Reading a minibinder interface against a DUF4276 family protein

Target, a DUF4276 family protein from Nostocales (possibly a single domain of it): MGDEFEGLLYSNPQVFFAWFGESAVSILQAERNGFPSPEHINDNPLTAPSKRIHNSCDGYDKPLHGSLLAIDIGLDSIRQQCQHFNQWLLRLENIIT

Starting design, a minibinder of 63 residues: MSNIIKEKMKALSDDDLLVILLNIREIIFKKYGIPSDISSDEFYEKHPELIEIFIKSLEEKLQ

Predicted starting complex, target first:
Amino acid sequence: MGDEFEGLLYSNPQVFFAWFGESAVSILQAERNGFPSPEHINDNPLTAPSKRIHNSCDGYDKPLHGSLLAIDIGLDSIRQQCQHFNQWLLRLENIIT
Amino acid sequence: MSNIIKEKMKALSDDDLLVILLNIREIIFKKYGIPSDISSDEFYEKHPELIEIFIKSLEEKLQ
């Protein structure tokens, strides 16, 4: 399954350190560096971000870790790294206001 | 209606809002087969009905 949520977690791989240690961060950072943006990583179901994270981060649990990691990265950082997400949200904000 | 959503969004911490927005977006993109790299112009032009679905889902989460 393609995982939009977990793709955005690549906006700052360093936040994974506290939960999963240096080797996980090194792998995730290398993967992030191989793409122009976090949103490009979710382009193939066989290499989807959720599969990458499960393979690199022993014991990863999306409901628990996904939310806490997203909070540690922060909305501003995700918007800065994820151009499509940021533009989509700006358009939504304009519609709501 | 949009004033109510705006006020409830302002009352949430940035952390809570982020998680709500990301989860609703993922559900909608997966359910309707939207590619993750779609431009915002294409989304809003071709899928205006999904914007309404997103806003309704957001209202339900915010009560």

The site combined the target's N-terminal stretch, including acidic D3 and E4, with a largely hydrophobic helical surface running from A70 to the C-terminal tail. The binder laid its second helix across this surface, while its other helices approached target residues from W88 onward. All structures and binding effects described here came from computation, and none was measured in an experiment. Each variant was made from, and compared with, the best design so far.

The first replacement, F29L, was predicted to be deleterious. Binder F29, in the second helix, had rested against target E4. With leucine the complex could not be modelled reliably, so the structural cause remained unclear, and phenylalanine stayed.

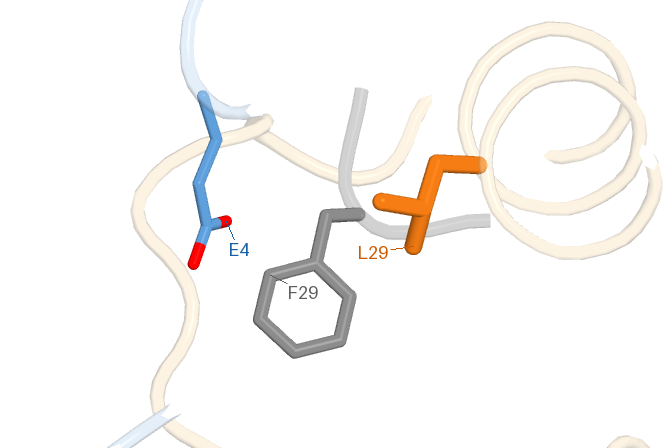
F29L is shown near target E4, with the old side chain in gray, the new one in orange and target residues in blue. Dashes in these pictures mark polar contacts in a single prediction; the text goes by what most predictions agree on, which may be fewer bonds.

R25Y and D37Q together were computed to be favorable. In the second helix, binder R25 had formed a salt bridge with target E4 and touched F85 and W88; tyrosine gave up that charge pair and lay against target F5, L8 and F85. In the following loop, binder D37 had grazed target H84, while glutamine found no lasting partner. Binder L21, I24 and I28 also gained contact with target W88. Neither replacement could be credited alone, and both were carried forward.

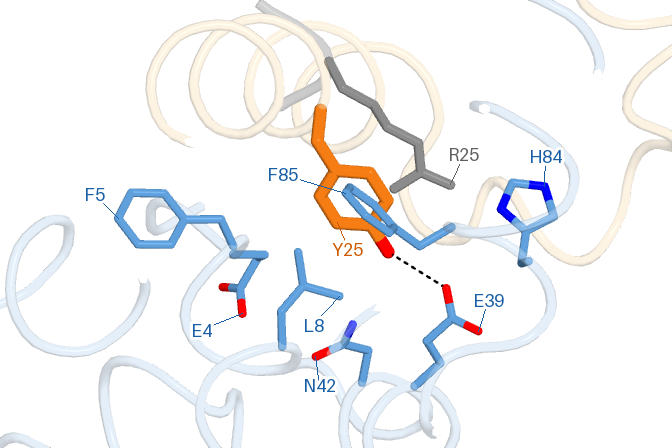
R25Y is shown among target residues including E4, F5, L8 and F85.

The variant combining I24L and F54I was a poorer predicted binder. Binder I24 had leaned on target W88, and F54, in the fourth helix, on target L92 and I96. Although both replacements preserved hydrophobicity, they changed side-chain shape. No trustworthy pose emerged to show which mattered, and both were dropped.

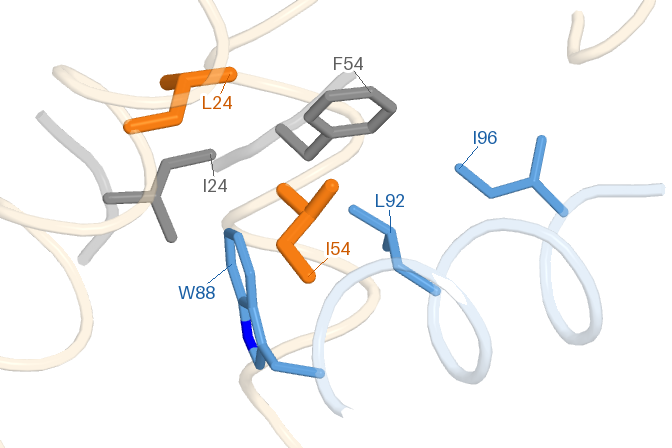
F54I and I24L are shown near target W88, L92 and I96, with the variant laid onto the earlier design's pose.

K6R, in the first helix, was expected to help. The lysine had only brushed target T97, whereas arginine hydrogen-bonded to target N94 and the backbone of E93. Its longer reach and branched hydrogen-bonding head probably suited this polar end of the target helix. R6 joined the best design so far.

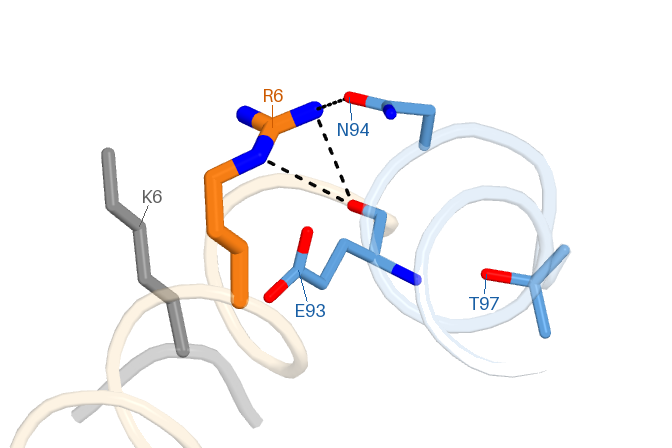
K6R is shown beside target E93, N94 and T97.

D14S was predicted to diminish binding. Binder D14, in the second helix, sat against target L75 and close to the like charge of D76. Serine removed that apparent repulsion but scarcely reached L75, and binder R6 lost its hydrogen bond to target N94. Those losses may have outweighed any electrostatic relief, and aspartate was retained.

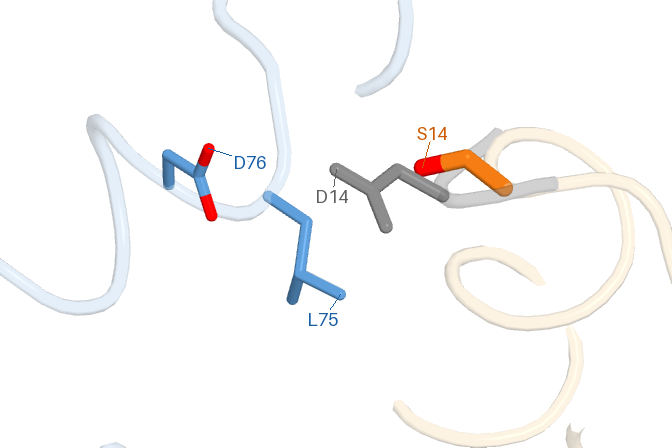
D14S is shown beside target L75 and D76.

S39A was predicted to boost binding greatly. This binder loop position touched target Q87 both before and after, so the contacts did not explain the gain. Alanine may have suited the loop's conformation, or spared a hydroxyl group the cost of leaving water. The replacement was kept.

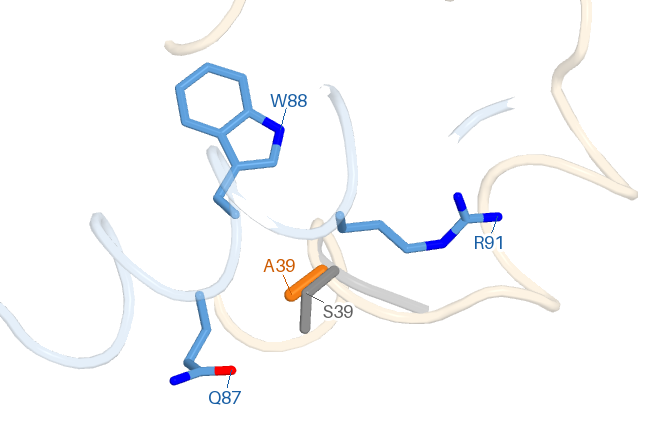
S39A is shown near target Q87, W88 and R91.

Pairing A39S with D41G gave a far poorer predicted binder. Binder residue 39 still touched target Q87, but glycine at 41, in the third helix, abolished the salt bridge to target R91. Glycine also tends to destabilize helices. Since serine had already fared worse than alanine at 39, the decline could not be assigned to D41G alone. Neither was adopted.

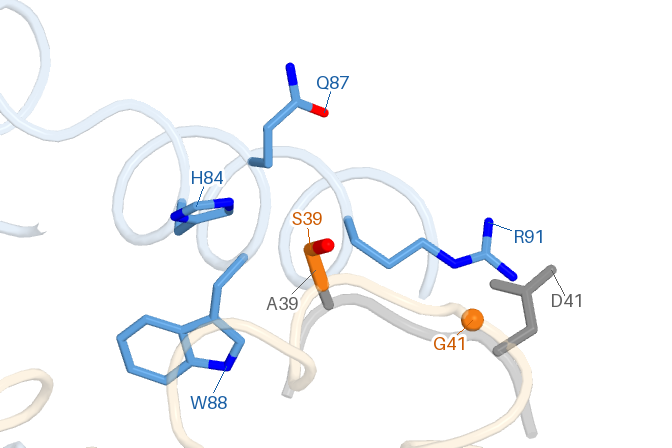
A39S and D41G are shown near target H84, Q87, W88 and R91.

S36N with I51E was computed to be strongly unfavorable. Binder S36, in the loop, had made a backbone hydrogen bond to target H84, which asparagine merely touched. In the fourth helix, I51 had met target I95, whereas glutamate made no consistent contact. A charge is a poor partner for a hydrocarbon side chain, but either change could have contributed, and both were discarded.

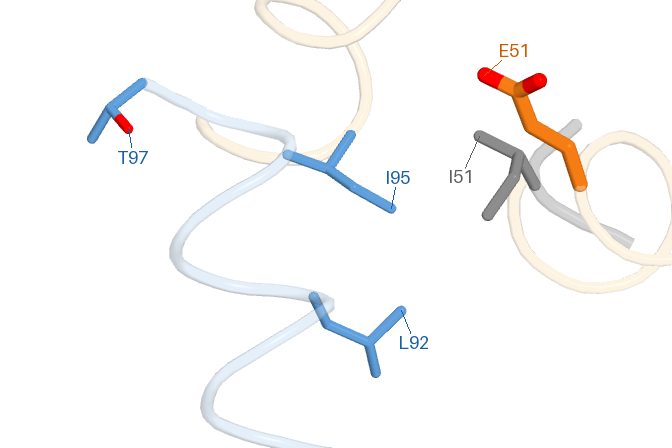
I51E is shown near target L92, I95 and T97.

The combination of I5L and D14E was expected to hurt considerably. Binder I5, in the first helix, had contacted target I95 and T97, while leucine kept only I95. Glutamate at 14 lost contact with target L75 yet remained near the negative charge of D76. Each position thus gave up some packing, leaving the cause unresolved, and the pair was set aside.

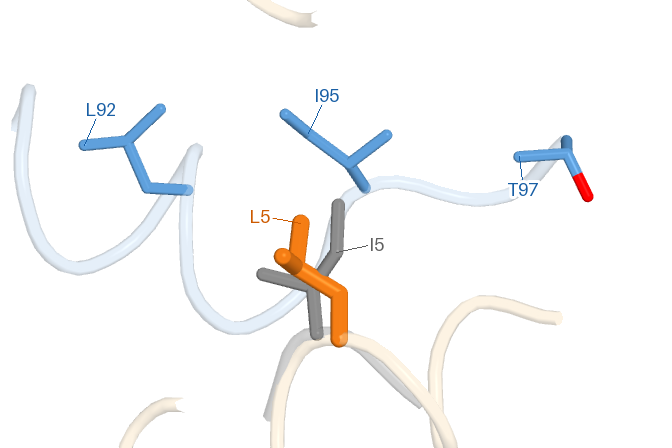
I5L is shown near target L92, I95 and T97.

Together, E26R and S40W were predicted to be highly deleterious. Binder E26, in the second helix, had formed a salt bridge with target K62 despite lying near acidic E4; arginine lost this pairing and lay against target F5. Binder loop residue S40 had hardly touched target R91, whereas tryptophan met H84, F85 and W88. That new aromatic surface evidently did not rescue the pair, and neither replacement was kept.

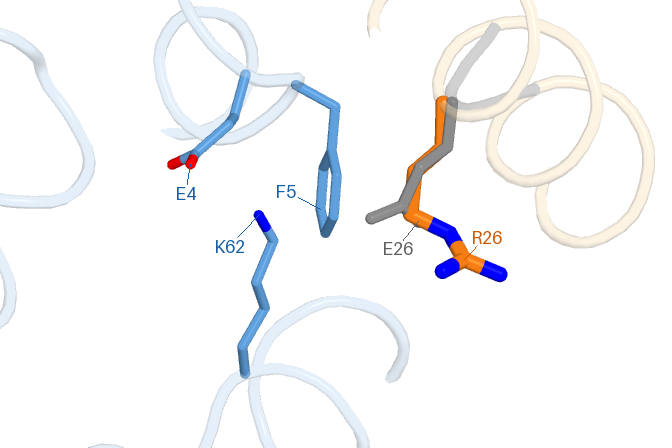
E26R is shown near target E4, F5 and K62.

D14L was computed to be very unfavorable. A leucine on the binder might have seemed a natural partner for target L75, but it made only glancing contact, less than aspartate had. As with serine, removing the charge near target D76 brought no net benefit. Every substitute at 14 had weakened the L75 contact, suggesting that fit mattered, although this hardly explained the size of the drop. D14 stayed.

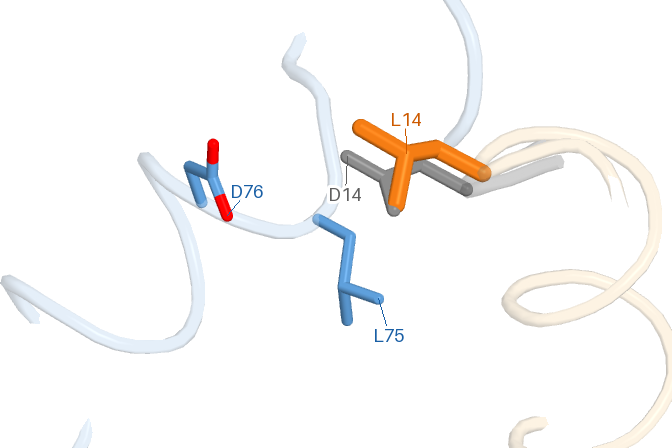
D14L is shown beside target L75 and D76.

Y25R, which restored the starting residue, gave a better predicted binder. The tyrosine had by then settled against target F5 and W88. Arginine formed a salt bridge and a backbone hydrogen bond with target D3 while lying along L8, F85 and W88, apparently serving both the acidic and the hydrophobic parts of the site. Binder I28 and S36 also gained contact with target W88, and Q37 with target H84. R25 was carried forward. This hinted that D37Q had driven the earlier paired gain, but positions 6 and 39 had since changed, so the question stayed open.

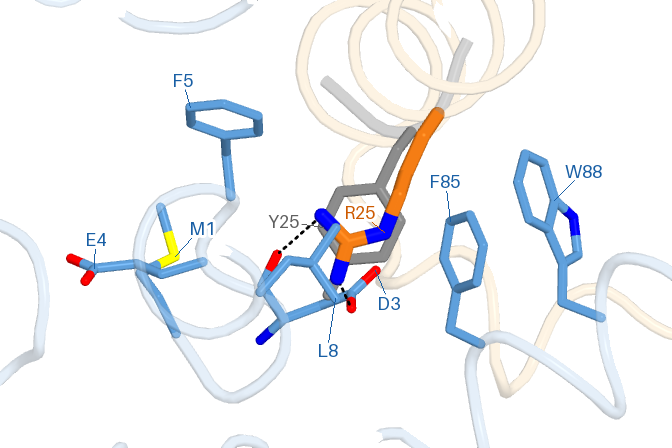
Y25R is shown among target residues including D3, F5, L8, F85 and W88.

I5F was predicted to diminish binding sharply. Phenylalanine touched target I96 instead of I95 and T97, and binder R6 and M9 lost contacts with target E93 and L92, respectively. The larger ring probably disturbed the seating of the first helix, so isoleucine was retained.

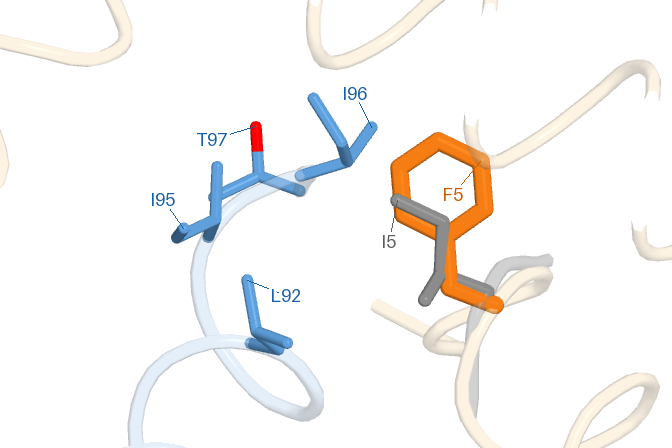
I5F is shown near target L92, I95, I96 and T97.

E26W was expected to hurt. Tryptophan only skimmed target K62, with which the binder's glutamate had formed a salt bridge. This single replacement supported the inference that the charge pair was useful, in line with the variant containing E26R. Glutamate remained.

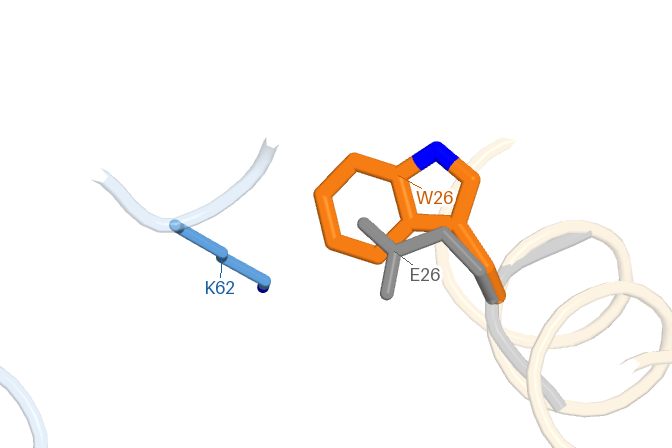
E26W is shown beside target K62.

F29T produced a poorer predicted binder. At this stage binder F29 rested against the target's M1, and the short, polar threonine held no persistent contact. Binder I28 and S36 also lost touch with target W88, and Q37 with target H84, suggesting a shift in the adjoining loop. The variant was not taken further.

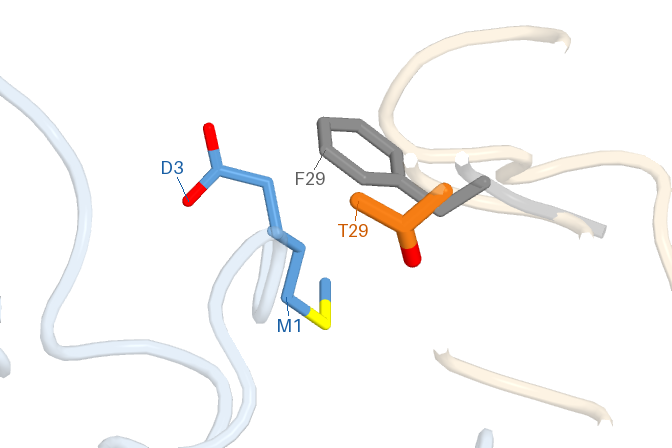
F29T is shown near target M1 and D3.

R25H was computed to be unfavorable. Histidine kept the hydrogen bond to the target D3 backbone but lost the salt bridge, and it touched target E4 and F5 instead of L8, F85 and W88. Shorter and mostly uncharged, it seemed unable to fill both of arginine's roles in this design, and R25 stayed.

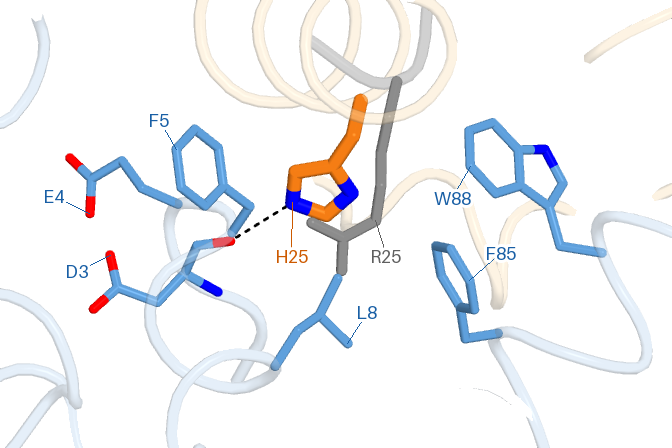
R25H is shown among target D3, E4, F5, L8, F85 and W88.

A39V was predicted to be deleterious. Valine preserved the backbone hydrogen bond to target R91 and added contact with W88, but binder I28 and S36 lost their own contacts with that tryptophan. Taken with the serine results, this suggested that the position suited something both small and nonpolar. Alanine was kept.

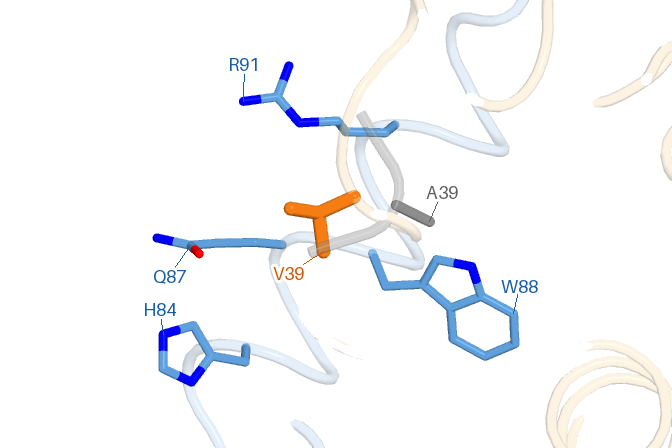
A39V is shown near target H84, Q87, W88 and R91, with the old binder laid onto the new pose.

I28V was expected to hurt substantially. Binder I28, in the second helix, had reached target W88, but valine, one carbon smaller, did not. Binder R25 also lost contact with target F85, and Y44 with target L92 and I95. Because the I28 contact had come and gone in other variants, this wider loosening may have mattered as well. Isoleucine remained.

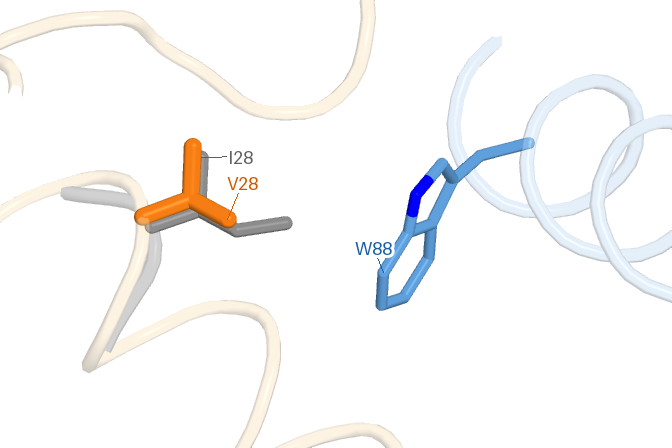
I28V is shown beside target W88.

F29I was predicted to diminish binding. Isoleucine gave up the contact with target M1 and only grazed D3, while neighboring binder contacts to target W88 and H84 were lost, as with threonine. Leucine and isoleucine had now both fallen short, suggesting that the ring's size or shape mattered beyond hydrophobicity. F29 was retained.

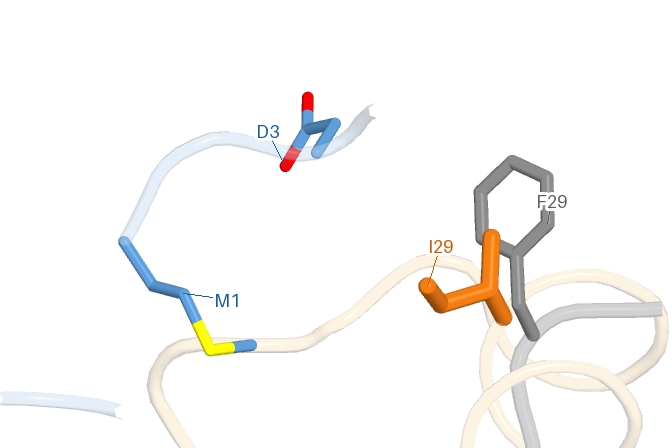
F29I is shown near target M1 and D3.

The best design overall was the one obtained with Y25R, and it differed from the start by K6R, D37Q and S39A. It was a far better predicted binder than the starting design, with a confidently modelled interface.

Final design: MSNIIREKMKALSDDDLLVILLNIREIIFKKYGIPSQIASDEFYEKHPELIEIFIKSLEEKLQ

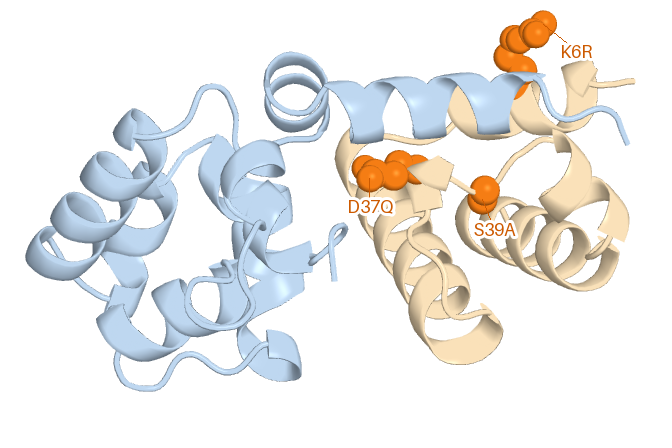
The whole final complex is shown with the target in pale blue, the binder in pale orange and the side chains that differ from the start as orange spheres.

For this target, the predictions favored a closely fitted hydrophobic center. Binder L21, I24, I28 and Y44 surrounded target W88, while binder I5, I51 and F54 covered target L92 and I95. Binder L18, V19 and L22 extended the surface toward target A70, I71 and F5, although these positions, like L21 and Y44, were never varied. Where single replacements tested the fit, isoleucine was preferred at 5 and 28, phenylalanine at 29 and alanine at 39.

Around that center, the predictions favored well-placed polar partners: binder R6 for target E93 and N94, R25 for target D3, and E26 for target K62. Binder D41 paired with target R91 and Q37 touched target H84, but neither was tested alone. The changes to avoid were added bulk at 5 or 39, a shorter side chain at 28, loss of the ring at 29, loss of the charge pairs at 25 and 26, and replacement of D14 merely because it sat near another acid.